Student: The target is a TfoX/Sxy family protein from Luteimonas.

Target sequence: MRTNDNEFLRFVFEQLSALPDLSAADFFGGTGIKAGTAMFAMIMDGTLYFATDEASRQEYVAFGSRRFSYRTKSRLVETKFFEVPAEVLDDRERLAEFAKCAIAVVQATSHARTRGRRKQEG

Starting binder: SNHFSKAEALAALKKLFEVAADLLREGKSVSEVRRVLEDIVRKIKNKNLRKVLMEGIDPILDMLVD

Tutor: All structures and outcomes here are computed predictions, not experimental measurements.

Student: What does P59W/L61Q do to the starting binder, our template?

Tutor: Binder P59 rests on target F27 and M39, while L61 has no lasting contact. The ranking is essentially unchanged, so the template stays. W59 touches the same pair and Q61 finds no partner, so the extra bulk apparently adds little.

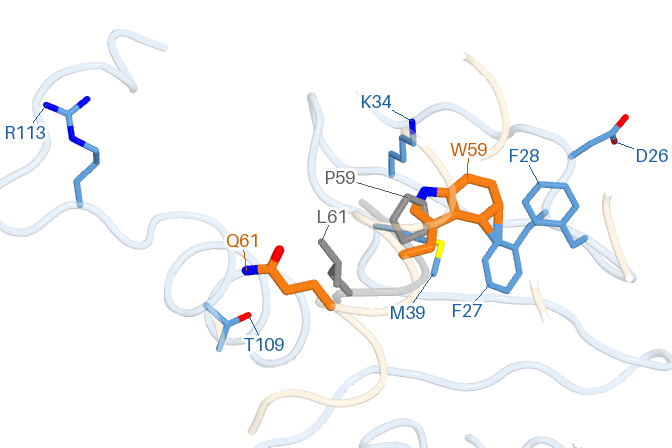
P59W/L61Q near target F27, M39 and R113, with old side chains gray, new ones orange and target residues blue. Throughout, dashed lines are the polar contacts of just the one model drawn; the text counts only contacts that most of the models share.

Student: And F17Y/R25E/L61F?

Tutor: Binder F17 packs against target F28, Y70 and V77, R25 lies near the similarly charged target R75, and L61 is free. The variant ranks lower, with no reliable bound arrangement. A hydroxyl may suit that greasy patch poorly, but no replacement is isolated.

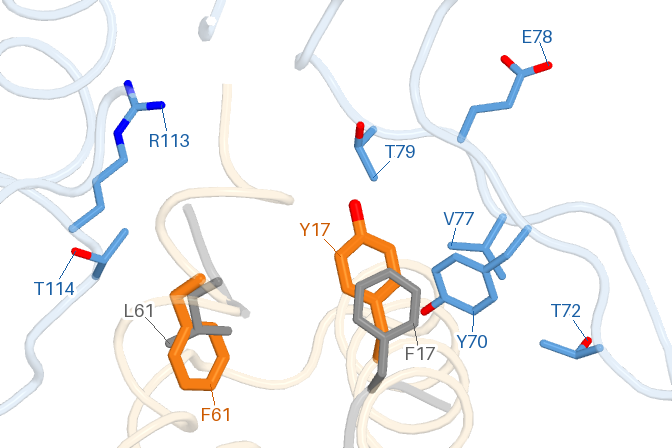
F17Y and L61F with target Y70, V77 and R113.

Student: What about F17W/E18D?

Tutor: Beside F17 on binder helix 1, E18 touches target T72. The predicted effect is negative, and the binder's placement becomes uncertain. Tryptophan could crowd the patch, or aspartate could fall short of the threonine.

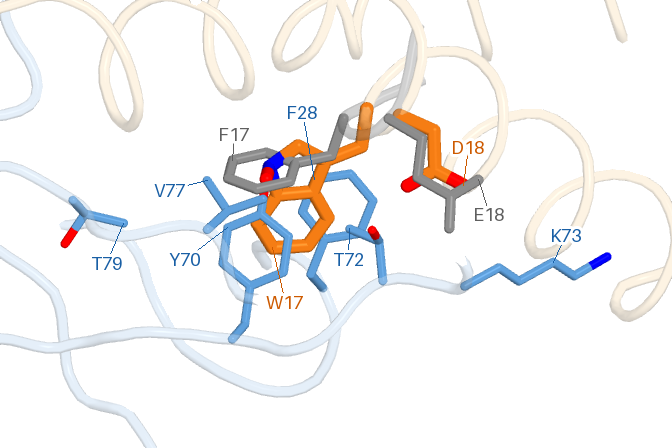
F17W/E18D beside target F28, Y70 and T72.

Student: How does K14R/F17K/E38D fare?

Tutor: Binder K14 and F17 both lean on target Y70, and E38 grazes target R117. Predicted affinity decreases sharply, and no dependable pose emerges. Putting lysine's charge into a hydrophobic patch is the likeliest cost.

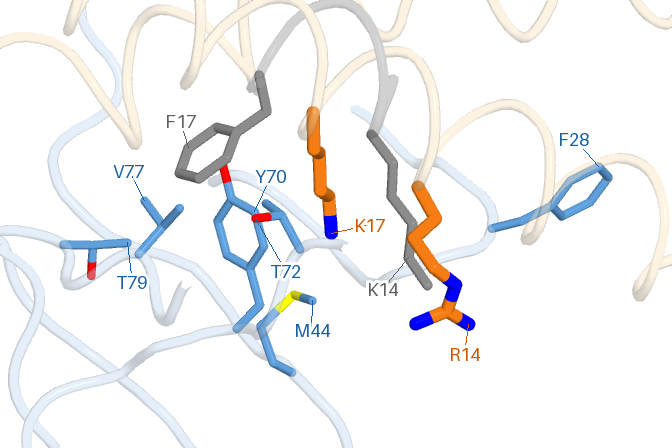
F17K and K14R among target F28, Y70 and V77.

Student: And E18N/L61A?

Tutor: Of these binder residues, only E18 has a steady partner, target T72. The calculation disfavors the variant and cannot place it with confidence, so contacts offer no explanation.

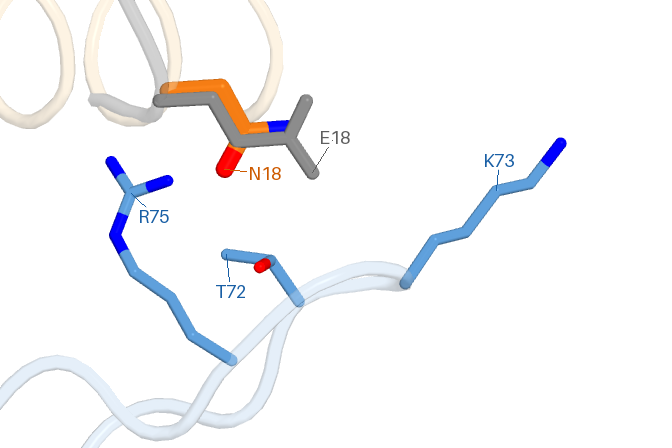
E18N near target T72, K73 and R75.

Student: What happens with F17I/L61K?

Tutor: Binder F17 sits in its hydrophobic patch, and L61 is unengaged. The variant ranks about level with the template, which stays. I17 keeps target Y70 and V77 but loses F28, K61 remains free, and binder M63 loses target F68. Isoleucine seems to supply enough nonpolar surface here.

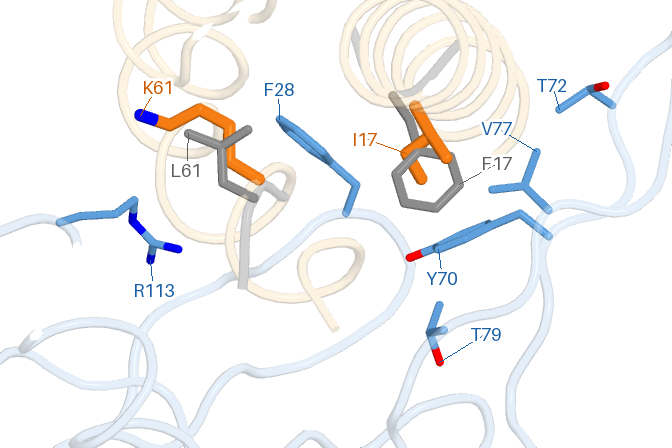
F17I/L61K with target F28, Y70, V77 and R113.

Student: What about P59Q/D62S, in helix 3?

Tutor: Binder P59 covers target F27 and M39, while D62 has a backbone hydrogen bond to target K80 and a salt bridge to R113. Predicted affinity holds steady, and neither replacement is kept. Q59 preserves the packing and S62 the backbone bond, suggesting the lost bridge is dispensable.

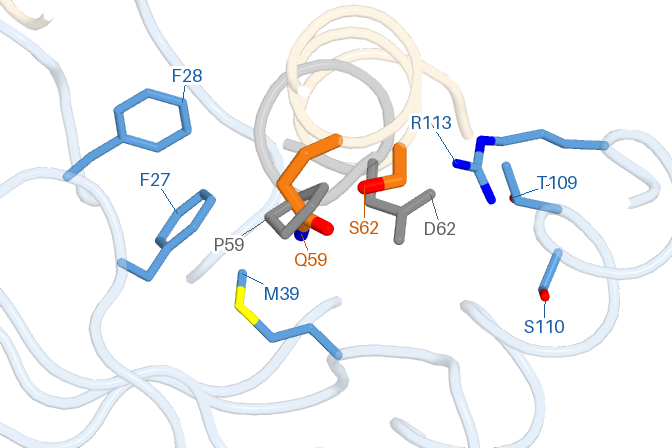
P59Q/D62S near target F27, M39 and R113.

Student: And F17Y/D62T?

Tutor: Binder F17 meets target F28, Y70 and V77, and D62 holds target K80 and R113. The modelled interaction gets weaker, without a trustworthy pose. Both variants carrying Y17 rank lower, which casts suspicion on the hydroxyl without proving it responsible.

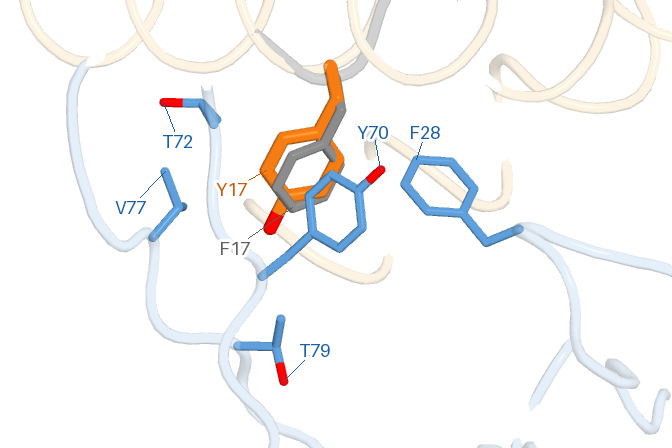
F17Y against target F28, Y70 and V77.

Student: What does R34E/D62N do?

Tutor: Binder R34, on helix 2, presses against target R117, positive against positive, while D62 engages target K80 and R113. Predicted affinity increases greatly, and this becomes the template.

E34 now forms a salt bridge with target R113, and N62 packs against target V106. Elsewhere, binder K6, F17 and A21 gain contacts with target D26, T79 and R75 respectively, though binder V65 loses its bond to target K80. Turning repulsion into attraction plausibly drives the gain, but the replacements share the credit.

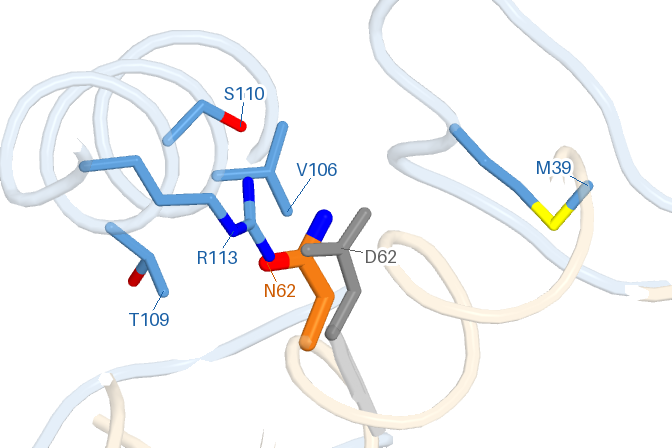
D62N near target V106, S110 and R113.

Student: From that template, what about F17L/D58E?

Tutor: Binder F17 now touches target F28, Y70, V77 and T79, while D58 hydrogen-bonds to target S110 and pairs with R113. The variant ranks far lower. L17 retains only target Y70 and V77, E58 only the salt bridge, and binder A21 and R25 lose contacts with target R75. Since isoleucine is tolerated earlier with similar packing, losing the ring may not be the whole cause.

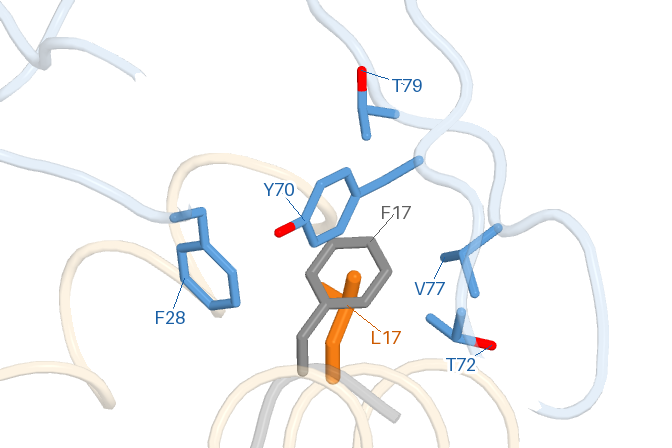
F17L among target F28, Y70, V77 and T79.

Student: And F17K/E18Y/M63K?

Tutor: Binder F17 fills its patch and E18 touches target T72. M63 nestles among target F27, F28, M42, F68, T79 and F81, its backbone bonded to that of K80. The predicted effect is strongly negative. The binder adopts another pose, where K17 and Y18 lack stable partners and K63 only brushes target Y70. Both hydrophobic sites probably resist buried charge.

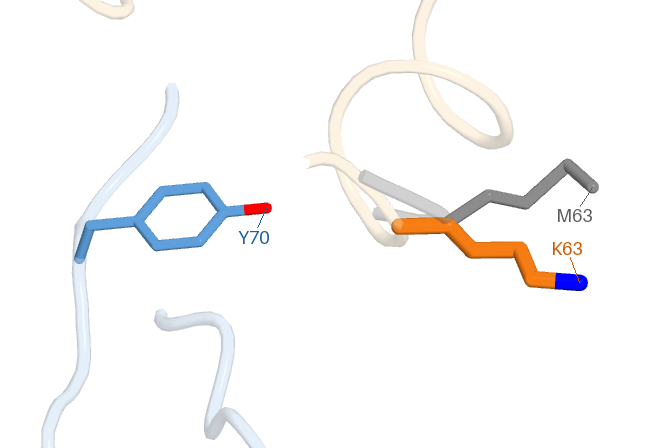
M63K and target Y70, with the old binder overlaid on the new pose.

Student: How about L10Y/D58W/L64Y?

Tutor: Binder L10 lies on target F28 and G29, D58 holds target S110 and R113, and L64 skims target V77 and K80. The calculation strongly disfavors this variant and finds no convincing placement. The larger rings may not fit, and tryptophan cannot replace a salt bridge.

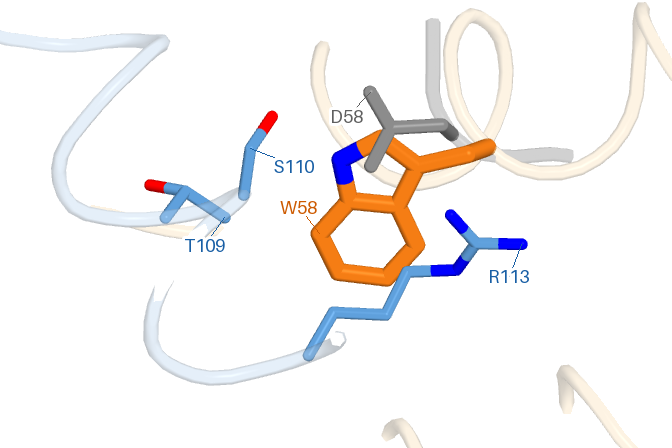
D58W beside target T109, S110 and R113.

Student: What follows from L61V/M63A?

Tutor: In this template, binder L61 leans on target R113, and M63 fills the aromatic pocket. The modelled interaction gets much weaker. V61 hardly reaches the arginine. A63 keeps the backbone bond and target T79 and F81, but loses F27, F28, M42 and F68. An underfilled pocket is the likely problem.

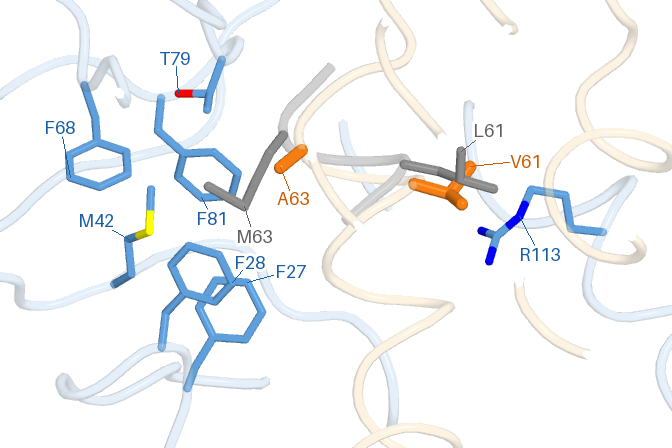
L61V/M63A with target F27, M42, F81 and R113.

Student: And D58Y/N62S?

Tutor: Binder D58 bonds with target S110 and R113, and N62 touches target V106. The predicted effect is roughly neutral, so the template stands. Y58 packs against the same partners and hydrogen-bonds to the backbone of target V106, while S62 makes only glancing contacts. These interactions may offset the lost salt bridge.

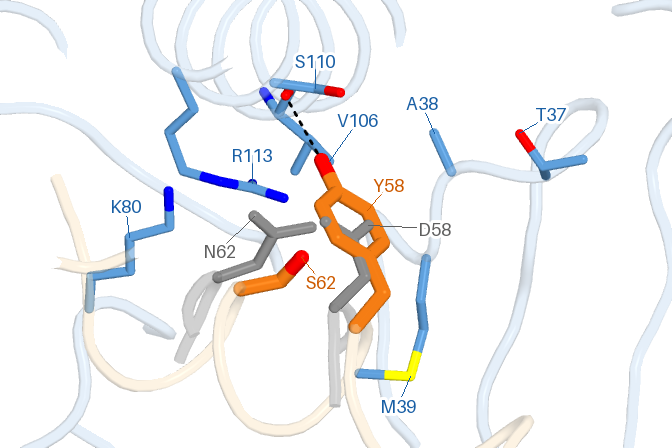
D58Y/N62S near target K80, V106, S110 and R113.

Student: What about L13D/K14Q?

Tutor: On binder helix 1, L13 rests against target F28 and K14 against target Y70. The variant ranks higher and becomes the template. Both contacts survive, while D13 adds a hydrogen bond to the backbone of target F28 and Q14 adds one to target Y70. Binder I60 also packs against target F27. The patch's rim seems to reward polar groups that find partners, though either replacement could dominate.

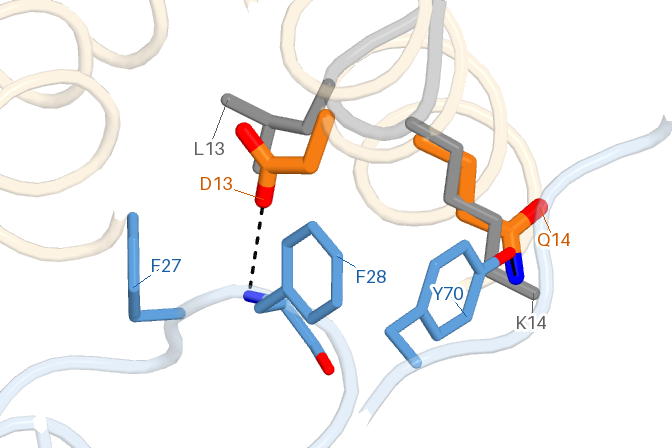
L13D/K14Q beside target F27, F28 and Y70.

Student: How does E18Y/E34Q compare?

Tutor: Binder E18 touches target T72, and E34 lies against target R113. Predicted affinity decreases. Y18 adds packing with target Y70, but binder F17 loses a contact with target T72, and Q34 merely grazes target R113 and R117. Removing a negative charge beside those arginines may outweigh the added packing.

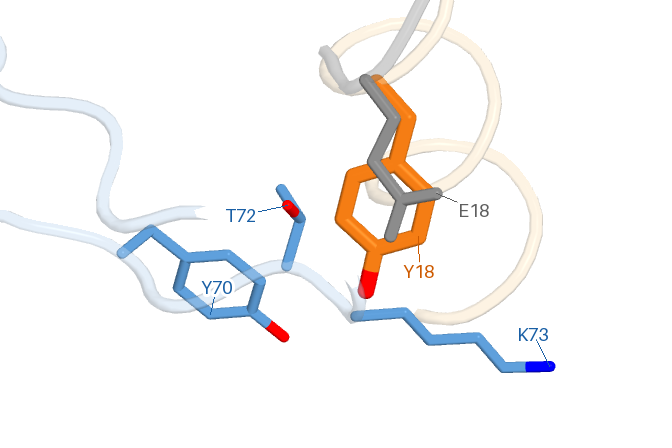
E18Y near target Y70, T72 and K73.

Student: And A9Q/G56D/M63L?

Tutor: Binder A9 has no regular partner, G56 scarcely meets target F27, and M63 occupies the pocket. The calculation favors this variant, making it the template. Q9 packs against target D26 and hydrogen-bonds to its backbone, and D56 rests on target F27. L63 loses target F68 but keeps the other pocket contacts. The new rim contacts may supply the gain, with leucine an adequate filler.

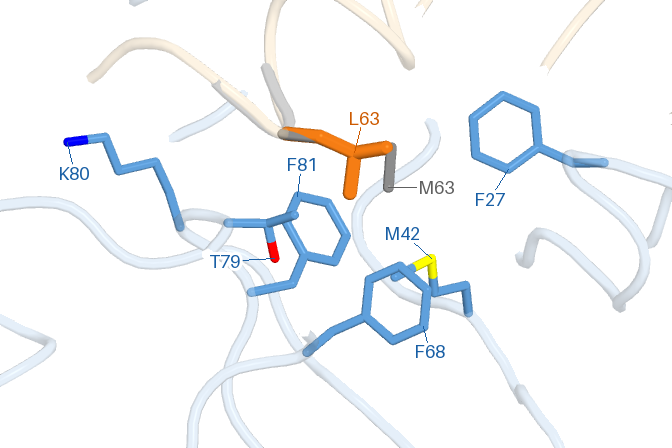
M63L among target F27, M42, F68 and F81.

Student: What does Q9R/D13R/E38G do?

Tutor: Binder Q9 and D13 bond to the target backbone at D26 and F28, and E38 forms a salt bridge with target R117. The modelled interaction gets far weaker. R9 and G38 have no lasting contacts, while R13 bonds to the backbone of target D26 and packs against F27 and F28. Binder D56 and I60 lose target F27. The missing bridge and disturbed rim probably both contribute.

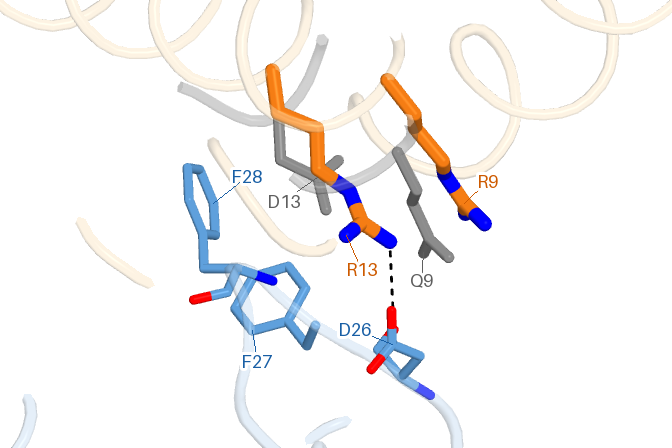
Q9R and D13R beside target D26, F27 and F28.

Student: Which design ranks highest overall?

Tutor: The one carrying R34E/D62N, L13D/K14Q and A9Q/G56D/M63L. It ranks far above the start, with a confidently predicted interface.

Final binder: SNHFSKAEQLAADQKLFEVAADLLREGKSVSEVERVLEDIVRKIKNKNLRKVLMEDIDPILNLLVD

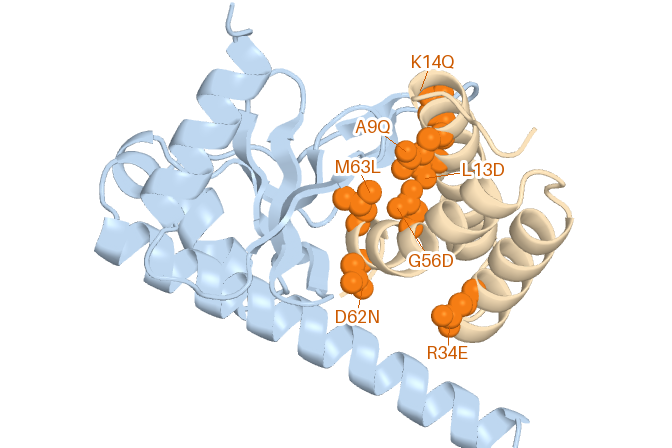
The final complex, with the target pale blue, the binder pale orange and side chains differing from the start as orange spheres.

Student: So what does this target want from a binder?

Tutor: The predictions favor two hydrophobic anchors. Binder position 17 suits phenylalanine against target F28, Y70 and V77, with isoleucine tolerated in one variant. Position 63 suits leucine or methionine among target F27, M42 and F81, with a backbone bond to K80.

Around them, the predictions favor hydrogen-bonding side chains at binder positions 9, 13 and 14, facing target D26, F28 and Y70. They also favor acidic residues near the target's arginines: in the final model, binder E34 and E38 pair with target R117, D58 with target R113, and D22 with target R75. Binder positions 59 and 62 are more forgiving, and 58 can accept tyrosine.

Variants rank lower when they charge either anchor, enlarge the ring at 17, shrink 63 to alanine, or remove the acid at 34 or 38. Since replacements always come in groups, each of these preferences remains an inference.